The target is a bacterial nucleoside-triphosphatase (NTPase), or possibly one domain of it. The site is formed mainly by helices and loops, with aromatic and aliphatic side chains flanked by charged ones.

Target sequence: MRKITYLTTNSDKVREAQRFFGEKLGIDIEMMNPNFDLIEIQAKTCAELVAFTVKYAANKIGKPVVKSDAGFYIDALGGLPGPYSAYFDKQIGVDKFLELFRNEKNRKAHIEHCWAYCEPGGEPQVFSGGCTGTIALKSSGKSSRWLDKFFIPDGETETISEIRDKNYEKSNVFWGDAKEQPAKWIAEN

The starting minibinder, 89 residues long: SYELNKEAQAVVDFFLNDPRFMIFMAKFVKSEGFSKDEMREMLRDLIRAVIEENGYGNLISDEDFDEIMRRLEPYFLRILREHVGIDFD

The two are predicted to dock like this:
Amino acid sequence: MRKITYLTTNSDKVREAQRFFGEKLGIDIEMMNPNFDLIEIQAKTCAELVAFTVKYAANKIGKPVVKSDAGFYIDALGGLPGPYSAYFDKQIGVDKFLELFRNEKNRKAHIEHCWAYCEPGGEPQVFSGGCTGTIALKSSGKSSRWLDKFFIPDGETETISEIRDKNYEKSNVFWGDAKEQPAKWIAEN
Amino acid sequence: SYELNKEAQAVVDFFLNDPRFMIFMAKFVKSEGFSKDEMREMLRDLIRAVIEENGYGNLISDEDFDEIMRRLEPYFLRILREHVGIDFD
Repeated sequence: MRKITYLTTNSDKVREAQRFFGEKLGIDIEMMNPNFDLIEIQAKTCAELVAFTVKYAANKIGKPVVKSDAGFYIDALGGLPGPYSAYFDKQIGVDKFLELFRNEKNRKAHIEHCWAYCEPGGEPQVFSGGCTGTIALKSSGKSSRWLDKFFIPDGETETISEIRDKNYEKSNVFWGDAKEQPAKWIAEN
Repeated sequence: SYELNKEAQAVVDFFLNDPRFMIFMAKFVKSEGFSKDEMREMLRDLIRAVIEENGYGNLISDEDFDEIMRRLEPYFLRILREHVGIDFD
């Protein structure tokens, strides 16, 4: 049985990965805390960051590794929060953010989601996805995730959270296939 | 004058090159009714988040961090005064 280490502390992410990898593909997923604090990284993109991290970790622990990362980029804020969205969620929150952003004319934004996989001694395989969209005037939907409640993908009229409430699988498309592509690639190679 | 290393200077330049982030944070300070001490702690936490996300944590000393604050706090105080009408002095 093939085993892959998922660098995360988020048990919900591990449970979902076990569903995609384990139940459907026979790949055993184990969680590992990404506590490699001695890594000096100057990556400019989500893809560069996850690629470096999985290569370094796989070589260090001698096991195949996956990692994901995401970013949220708001045009009116010069591309921020970017990778700092957890800071915005924790310190500001959804309702306060939207209150402060209410009168902003330029509501354009984009999301990016990256995954990487690396075997020990190998080169990383990287998968990226995302889309452009707009920031809604009010939060909607039941998702606990900050940006899902107010980001409306281009071509849609609803937030990601509202779409998820109606069709879970469709809601994942806007992040691109980055979540599902690594599992398919790993199963085929 | 205190000379910042390359990474600490990049953190200062990140905030100075585009005021939109600091203007938004100033609106947040006003909306929450922060004291000067609360505003200062928010600014420290924001700078730490930028440092950590860019991988600079082992490259920026406590002295460099204090200098970043010394340069950015007056800048943010000016933004607070000019954009949201808050004068902590």

Nothing here has been tested in the laboratory; all structures and binding effects are computational predictions.

At the start, binder Phe14 in helix 1 and Phe21, Phe24, Met25 and Phe28 in helix 2 cover a hydrophobic patch that includes target Leu80, Phe88, Ile92 and Leu100. Binder Ser31 and Glu32 engage target Lys96, while helix 3 lies against target Tyr84 and Tyr87. Each mutant is made from, and compared with, the best binder so far, called the incumbent.

The first mutant changes lysine 27 to arginine, valine 50 to leucine and leucine 59 to glutamate. Predicted affinity is essentially unchanged, so the incumbent stays. Leu50 in helix 3 rests more fully on target Tyr84, but position 27 in helix 2 still only grazes target Leu100, and loop position 59 has no stable partner before or after.

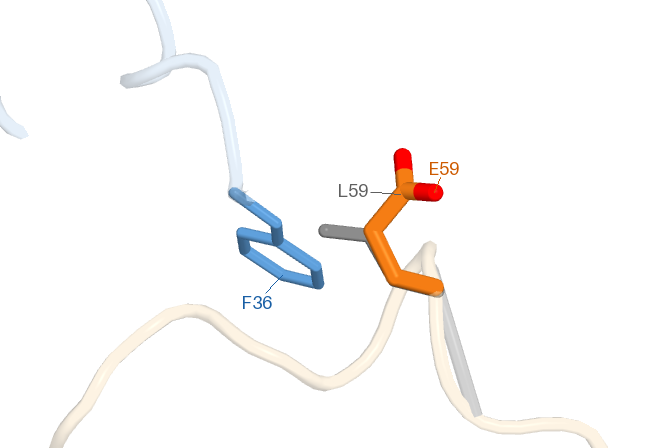
Leucine 59 to glutamate near target Phe36, with the old side chain overlaid in gray, the new one in orange and the target in blue. The close-ups each come from a single predicted structure, whose polar contacts are dashed; some don't hold up in repeat predictions, and the text doesn't count them.

Changing lysine 27 to tyrosine is predicted to impair binding severely. The mutant cannot be placed reliably on the target, and the lysine's marginal contact with target Leu100 does not explain so large an effect.

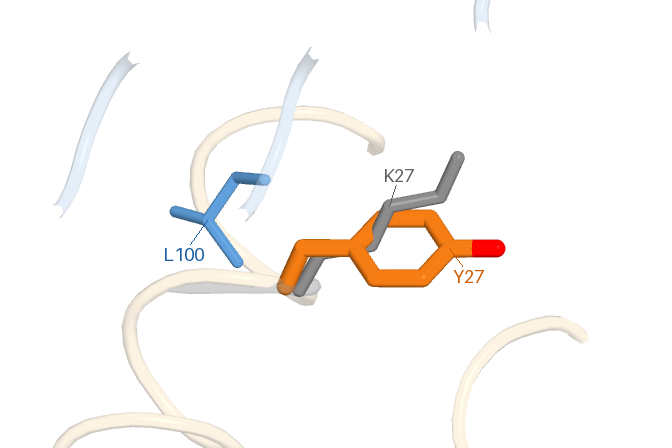
Lysine 27 to tyrosine, overlaid on the earlier pose beside target Leu100.

Substituting phenylalanine 21 to tryptophan leaves predicted binding about level. The larger ring keeps target Leu80 and Phe88 and also reaches Tyr84 and Tyr87. The patch apparently has room for it without rewarding the extra bulk, and phenylalanine is retained.

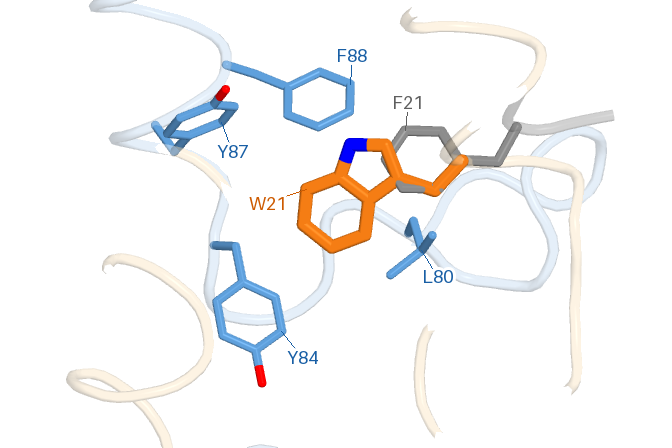
Phenylalanine 21 to tryptophan among target Leu80, Tyr84, Tyr87 and Phe88.

A mutant combining phenylalanine 21 to leucine, lysine 27 to arginine and glutamate 53 to aspartate underperforms in silico. Its binding geometry is uncertain. Leucine may cover target Leu80 and Phe88 less well than a ring, but the shortened acid in helix 3 could also contribute.

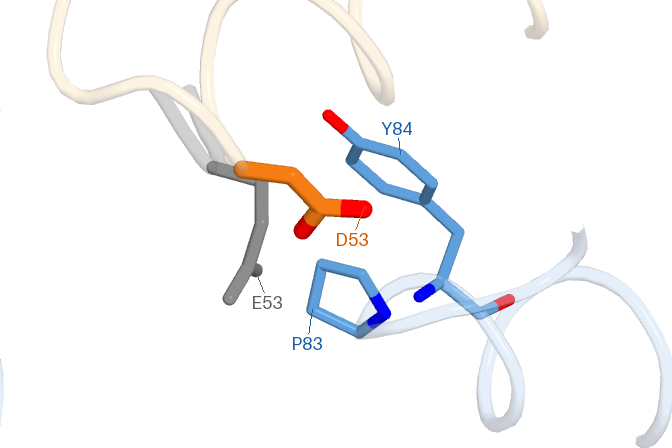
Glutamate 53 to aspartate, overlaid on the earlier pose near target Pro83 and Tyr84.

With lysine 27 to arginine, phenylalanine 28 to aspartate and glutamate 53 to alanine, predicted affinity decreases sharply. No dependable complex emerges. One plausible cause is that a carboxylate, which is costly to strip of water, replaces the ring lying against target Ile92, Lys96 and Leu100.

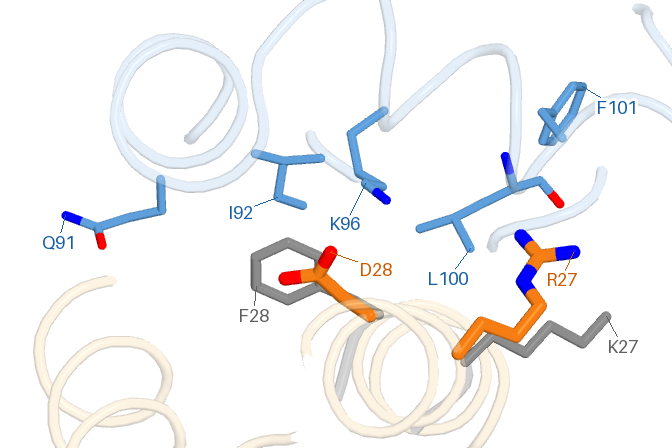
Phenylalanine 28 to aspartate and lysine 27 to arginine, overlaid on the earlier pose near target Ile92, Lys96 and Leu100.

Changing aspartate 45 to valine in helix 3 is predicted to diminish binding. The aspartate only brushes target Tyr87 and the mutant's placement is uncertain, so contacts offer little explanation. Valine's modest helix propensity may play a part.

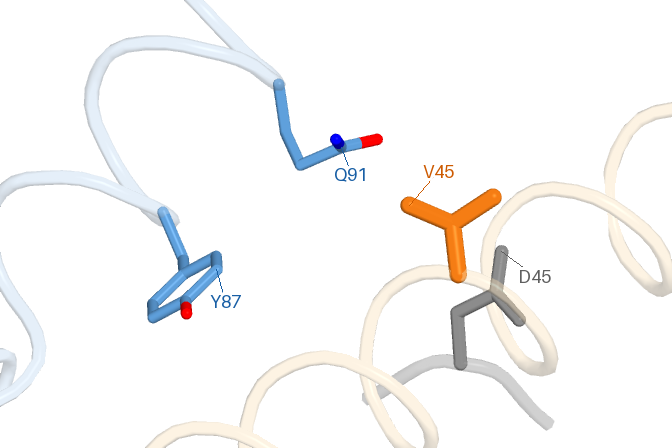
Aspartate 45 to valine near target Tyr87 and Gln91.

Together, phenylalanine 21 to tryptophan, serine 31 to tryptophan and glutamate 53 to isoleucine lower predicted affinity, leaving the complex poorly defined. Because Trp21 is tolerated alone, suspicion falls on the other two substitutions, one of which removes the hydroxyl that hydrogen-bonds to target Lys96.

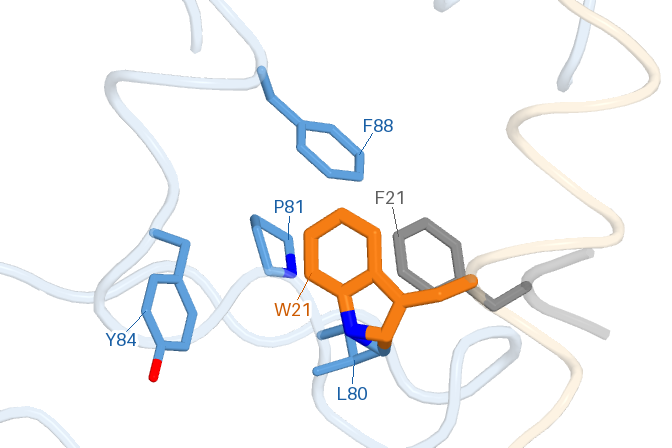
Phenylalanine 21 to tryptophan near target Leu80, Pro81, Tyr84 and Phe88.

Substituting phenylalanine 28 to tyrosine is predicted to improve binding, and this mutant becomes the incumbent. The ring preserves its packing against target Ile92, Lys96 and Leu100, and the residue now hydrogen-bonds to both the side chain and backbone of target Gln91. Tyrosine seems suited to this boundary between nonpolar and polar surface.

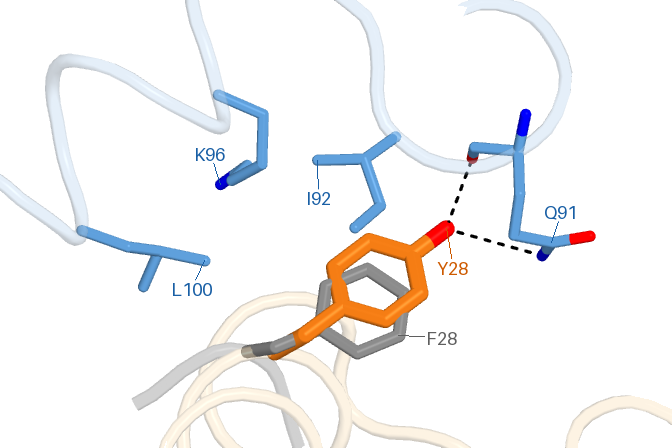
Phenylalanine 28 to tyrosine with target Gln91, Ile92, Lys96 and Leu100.

Taking tyrosine 28 to glutamine causes a steep fall in predicted affinity, with no convincing bound arrangement. Glutamine can form hydrogen bonds but lacks a broad nonpolar face, suggesting that a polar group helps here only when ring packing is preserved.

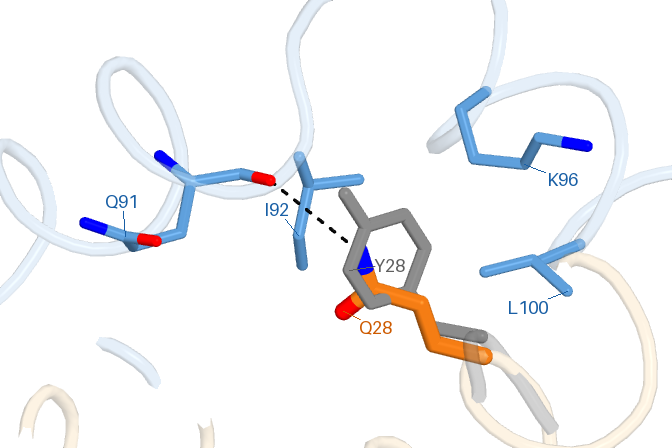
Tyrosine 28 to glutamine with target Gln91, Ile92, Lys96 and Leu100.

Changing tyrosine 56 to phenylalanine makes little difference in silico and is not adopted. This loop residue trades contact with target Leu38 for Ile41, one aliphatic partner for another, and its hydroxyl appears dispensable.

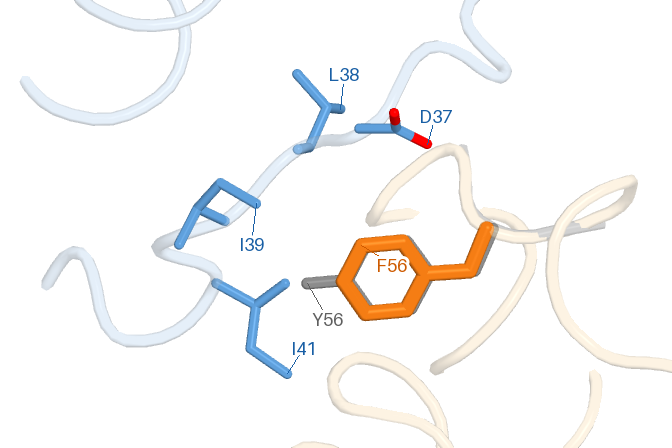
Tyrosine 56 to phenylalanine near target Leu38 and Ile41.

The combination of glutamate 7 to aspartate, phenylalanine 21 to methionine and leucine 46 to arginine is predicted to diminish binding greatly. Its contacts cannot be assigned with confidence. Glu7 in helix 1 scarcely reaches the target, so likelier causes are the lost ring at 21 and a charge where Leu46 meets target Tyr87.

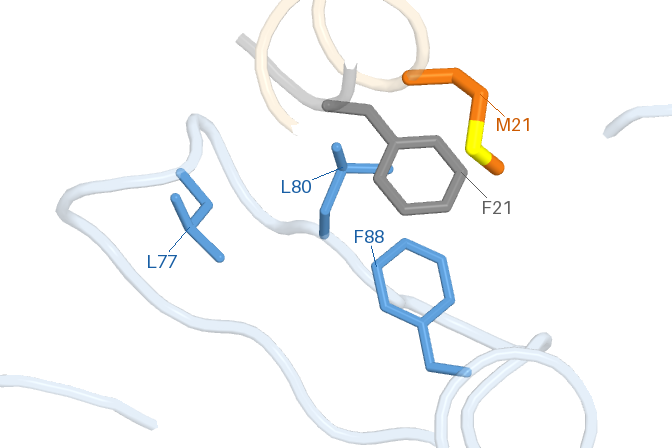
Phenylalanine 21 to methionine near target Leu77, Leu80 and Phe88.

A mutant carrying lysine 27 to leucine, serine 31 to tryptophan and leucine 46 to valine underperforms badly in silico and finds no clear docking position. It gives up the serine's hydrogen bond to target Lys96 and shortens the side chain against target Tyr87, although the three effects cannot be separated.

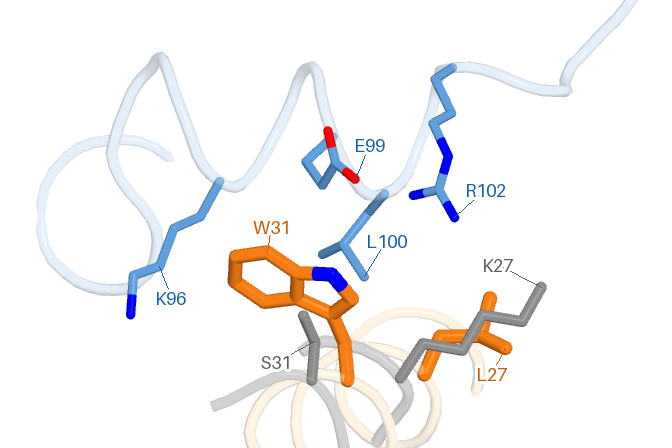
Serine 31 to tryptophan and lysine 27 to leucine near target Lys96, Glu99 and Leu100.

With glutamate 7 to leucine, phenylalanine 21 to valine and lysine 27 to tyrosine, predicted affinity decreases drastically. The modelled complex is unreliable. Since Tyr27 alone has a similarly severe effect, this result says little about the other two substitutions.

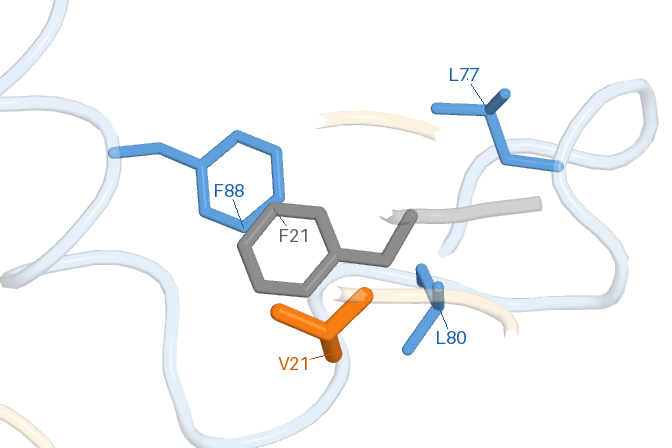
Phenylalanine 21 to valine near target Leu77, Leu80 and Phe88.

Changing serine 31 to glutamate is predicted to impair binding. The longer side chain touches target Leu100, but loses the hydrogen bond to target Lys96 and approaches target Glu99. The missing bond and repulsion between the acids probably outweigh the added packing.

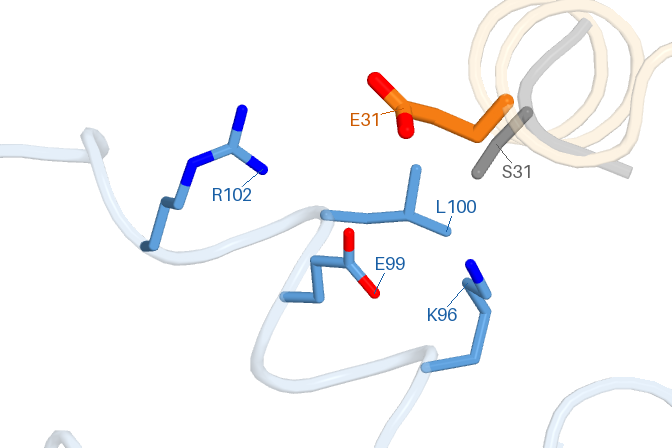
Serine 31 to glutamate near target Lys96, Glu99 and Leu100.

Glutamate 7 to glutamine, alanine 49 to glutamate and glycine 57 to threonine are together predicted to boost binding strongly, and all three enter the incumbent. Where binder Ala49 in helix 3 simply touches target Tyr87, Glu49 lies against target Tyr84 and Ala86 and hydrogen-bonds to the backbone of target Ser85, Ala86 and Tyr87. These last three begin a helix, where free backbone NH groups suit a carboxylate. Gln7 and the loop residue Thr57 make only glancing contacts, so this capping is the likeliest explanation, though it is not tested alone. Elsewhere, binder Tyr28 and Met42 gain contact with target Tyr87, while Tyr28 loses its bond to the backbone of target Gln91.

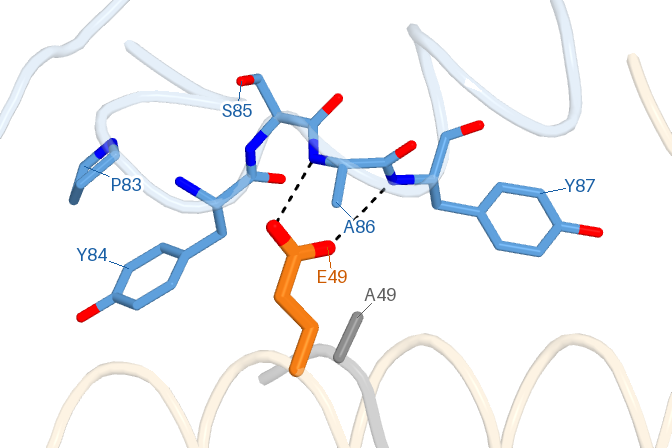
Alanine 49 to glutamate beside the target segment from Pro83 to Tyr87.

The mutant with aspartate 18 to asparagine, glutamate 53 to lysine and tyrosine 56 to phenylalanine outperforms the incumbent in silico and replaces it. Glu53 sits near the like charge of target Asp69; Lys53 instead forms a salt bridge with it, hydrogen-bonds to the backbone of target Pro83 and lies along target Leu49 and Tyr84. Asn18, in a loop, adds a hydrogen bond to target Lys44 and contact with target Leu80. Both substitutions plausibly help, whereas Phe56 is neutral in its earlier test.

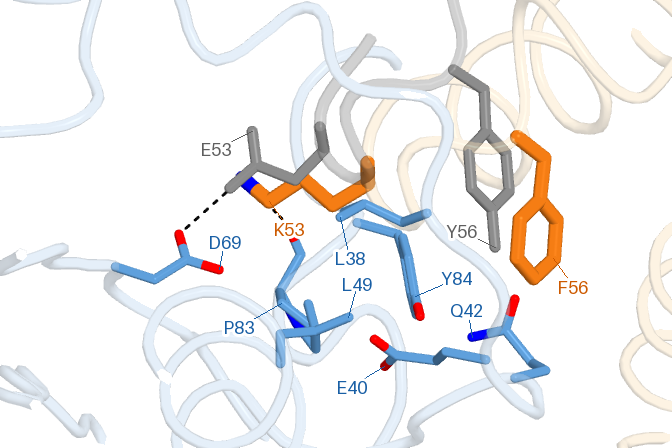
Glutamate 53 to lysine and tyrosine 56 to phenylalanine with target Leu38, Glu40, Asp69, Pro83 and Tyr84.

Combining serine 31 to lysine, lysine 53 to leucine and leucine 59 to glutamine decreases predicted affinity. Lys31 pairs with target Glu99 and Gln59 hydrogen-bonds to target Asp37, but these gains apparently fail to repay the losses. Position 31 no longer bonds to target Lys96, and Leu53 keeps target Tyr84 while surrendering Leu49, Asp69 and Pro83.

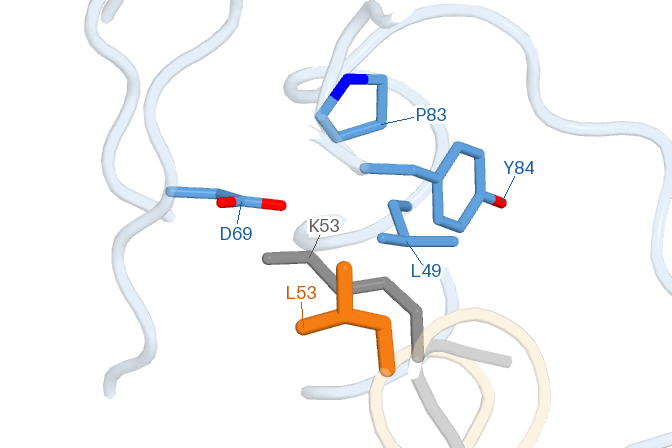
Lysine 53 to leucine near target Leu49, Asp69, Pro83 and Tyr84.

The best design overall carries Gln7, Asn18, Tyr28, Glu49, Lys53, Phe56 and Thr57. It far outperforms the starting binder in silico, and its interface is modelled with confidence.

Final sequence: SYELNKQAQAVVDFFLNNPRFMIFMAKYVKSEGFSKDEMREMLRDLIREVIEKNGFTNLISDEDFDEIMRRLEPYFLRILREHVGIDFD

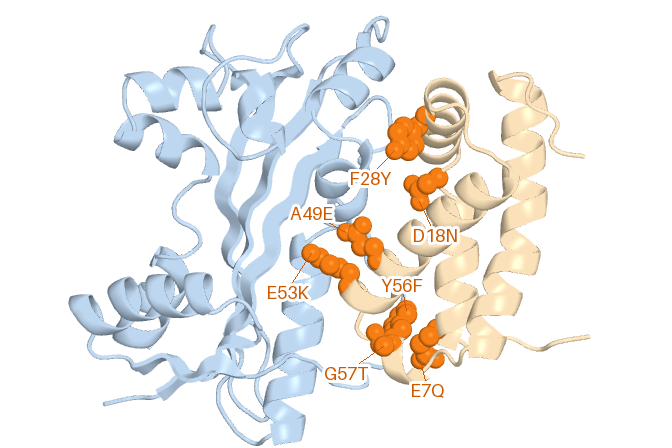
The final complex, with the target in pale blue, the binder in pale orange and the substituted side chains as orange spheres.

For this target, the predictions favor a hydrophobic center built from binder Phe14, Phe21, Phe24, Met25 and Tyr28, with Leu46 against target Tyr87. Position 21 accepts phenylalanine or tryptophan. Position 28 appears to need a ring, preferably tyrosine, although its hydrogen bonds to target Gln91 are absent from the final model.

Around this center, they favor polar side chains matched to particular target groups: serine at 31 and glutamate at 32 for Lys96, a carboxylate at 49 for the helix beginning at Ser85, lysine at 53 for Asp69 and asparagine at 18 for Lys44. The last three preferences are inferred from combined substitutions. Single substitutions argue against tyrosine at binder position 27, glutamine at 28, glutamate at 31 and valine at 45. With less certainty, the predictions also discourage removing the ring at 21, placing tryptophan at 31 or replacing the leucine at 46.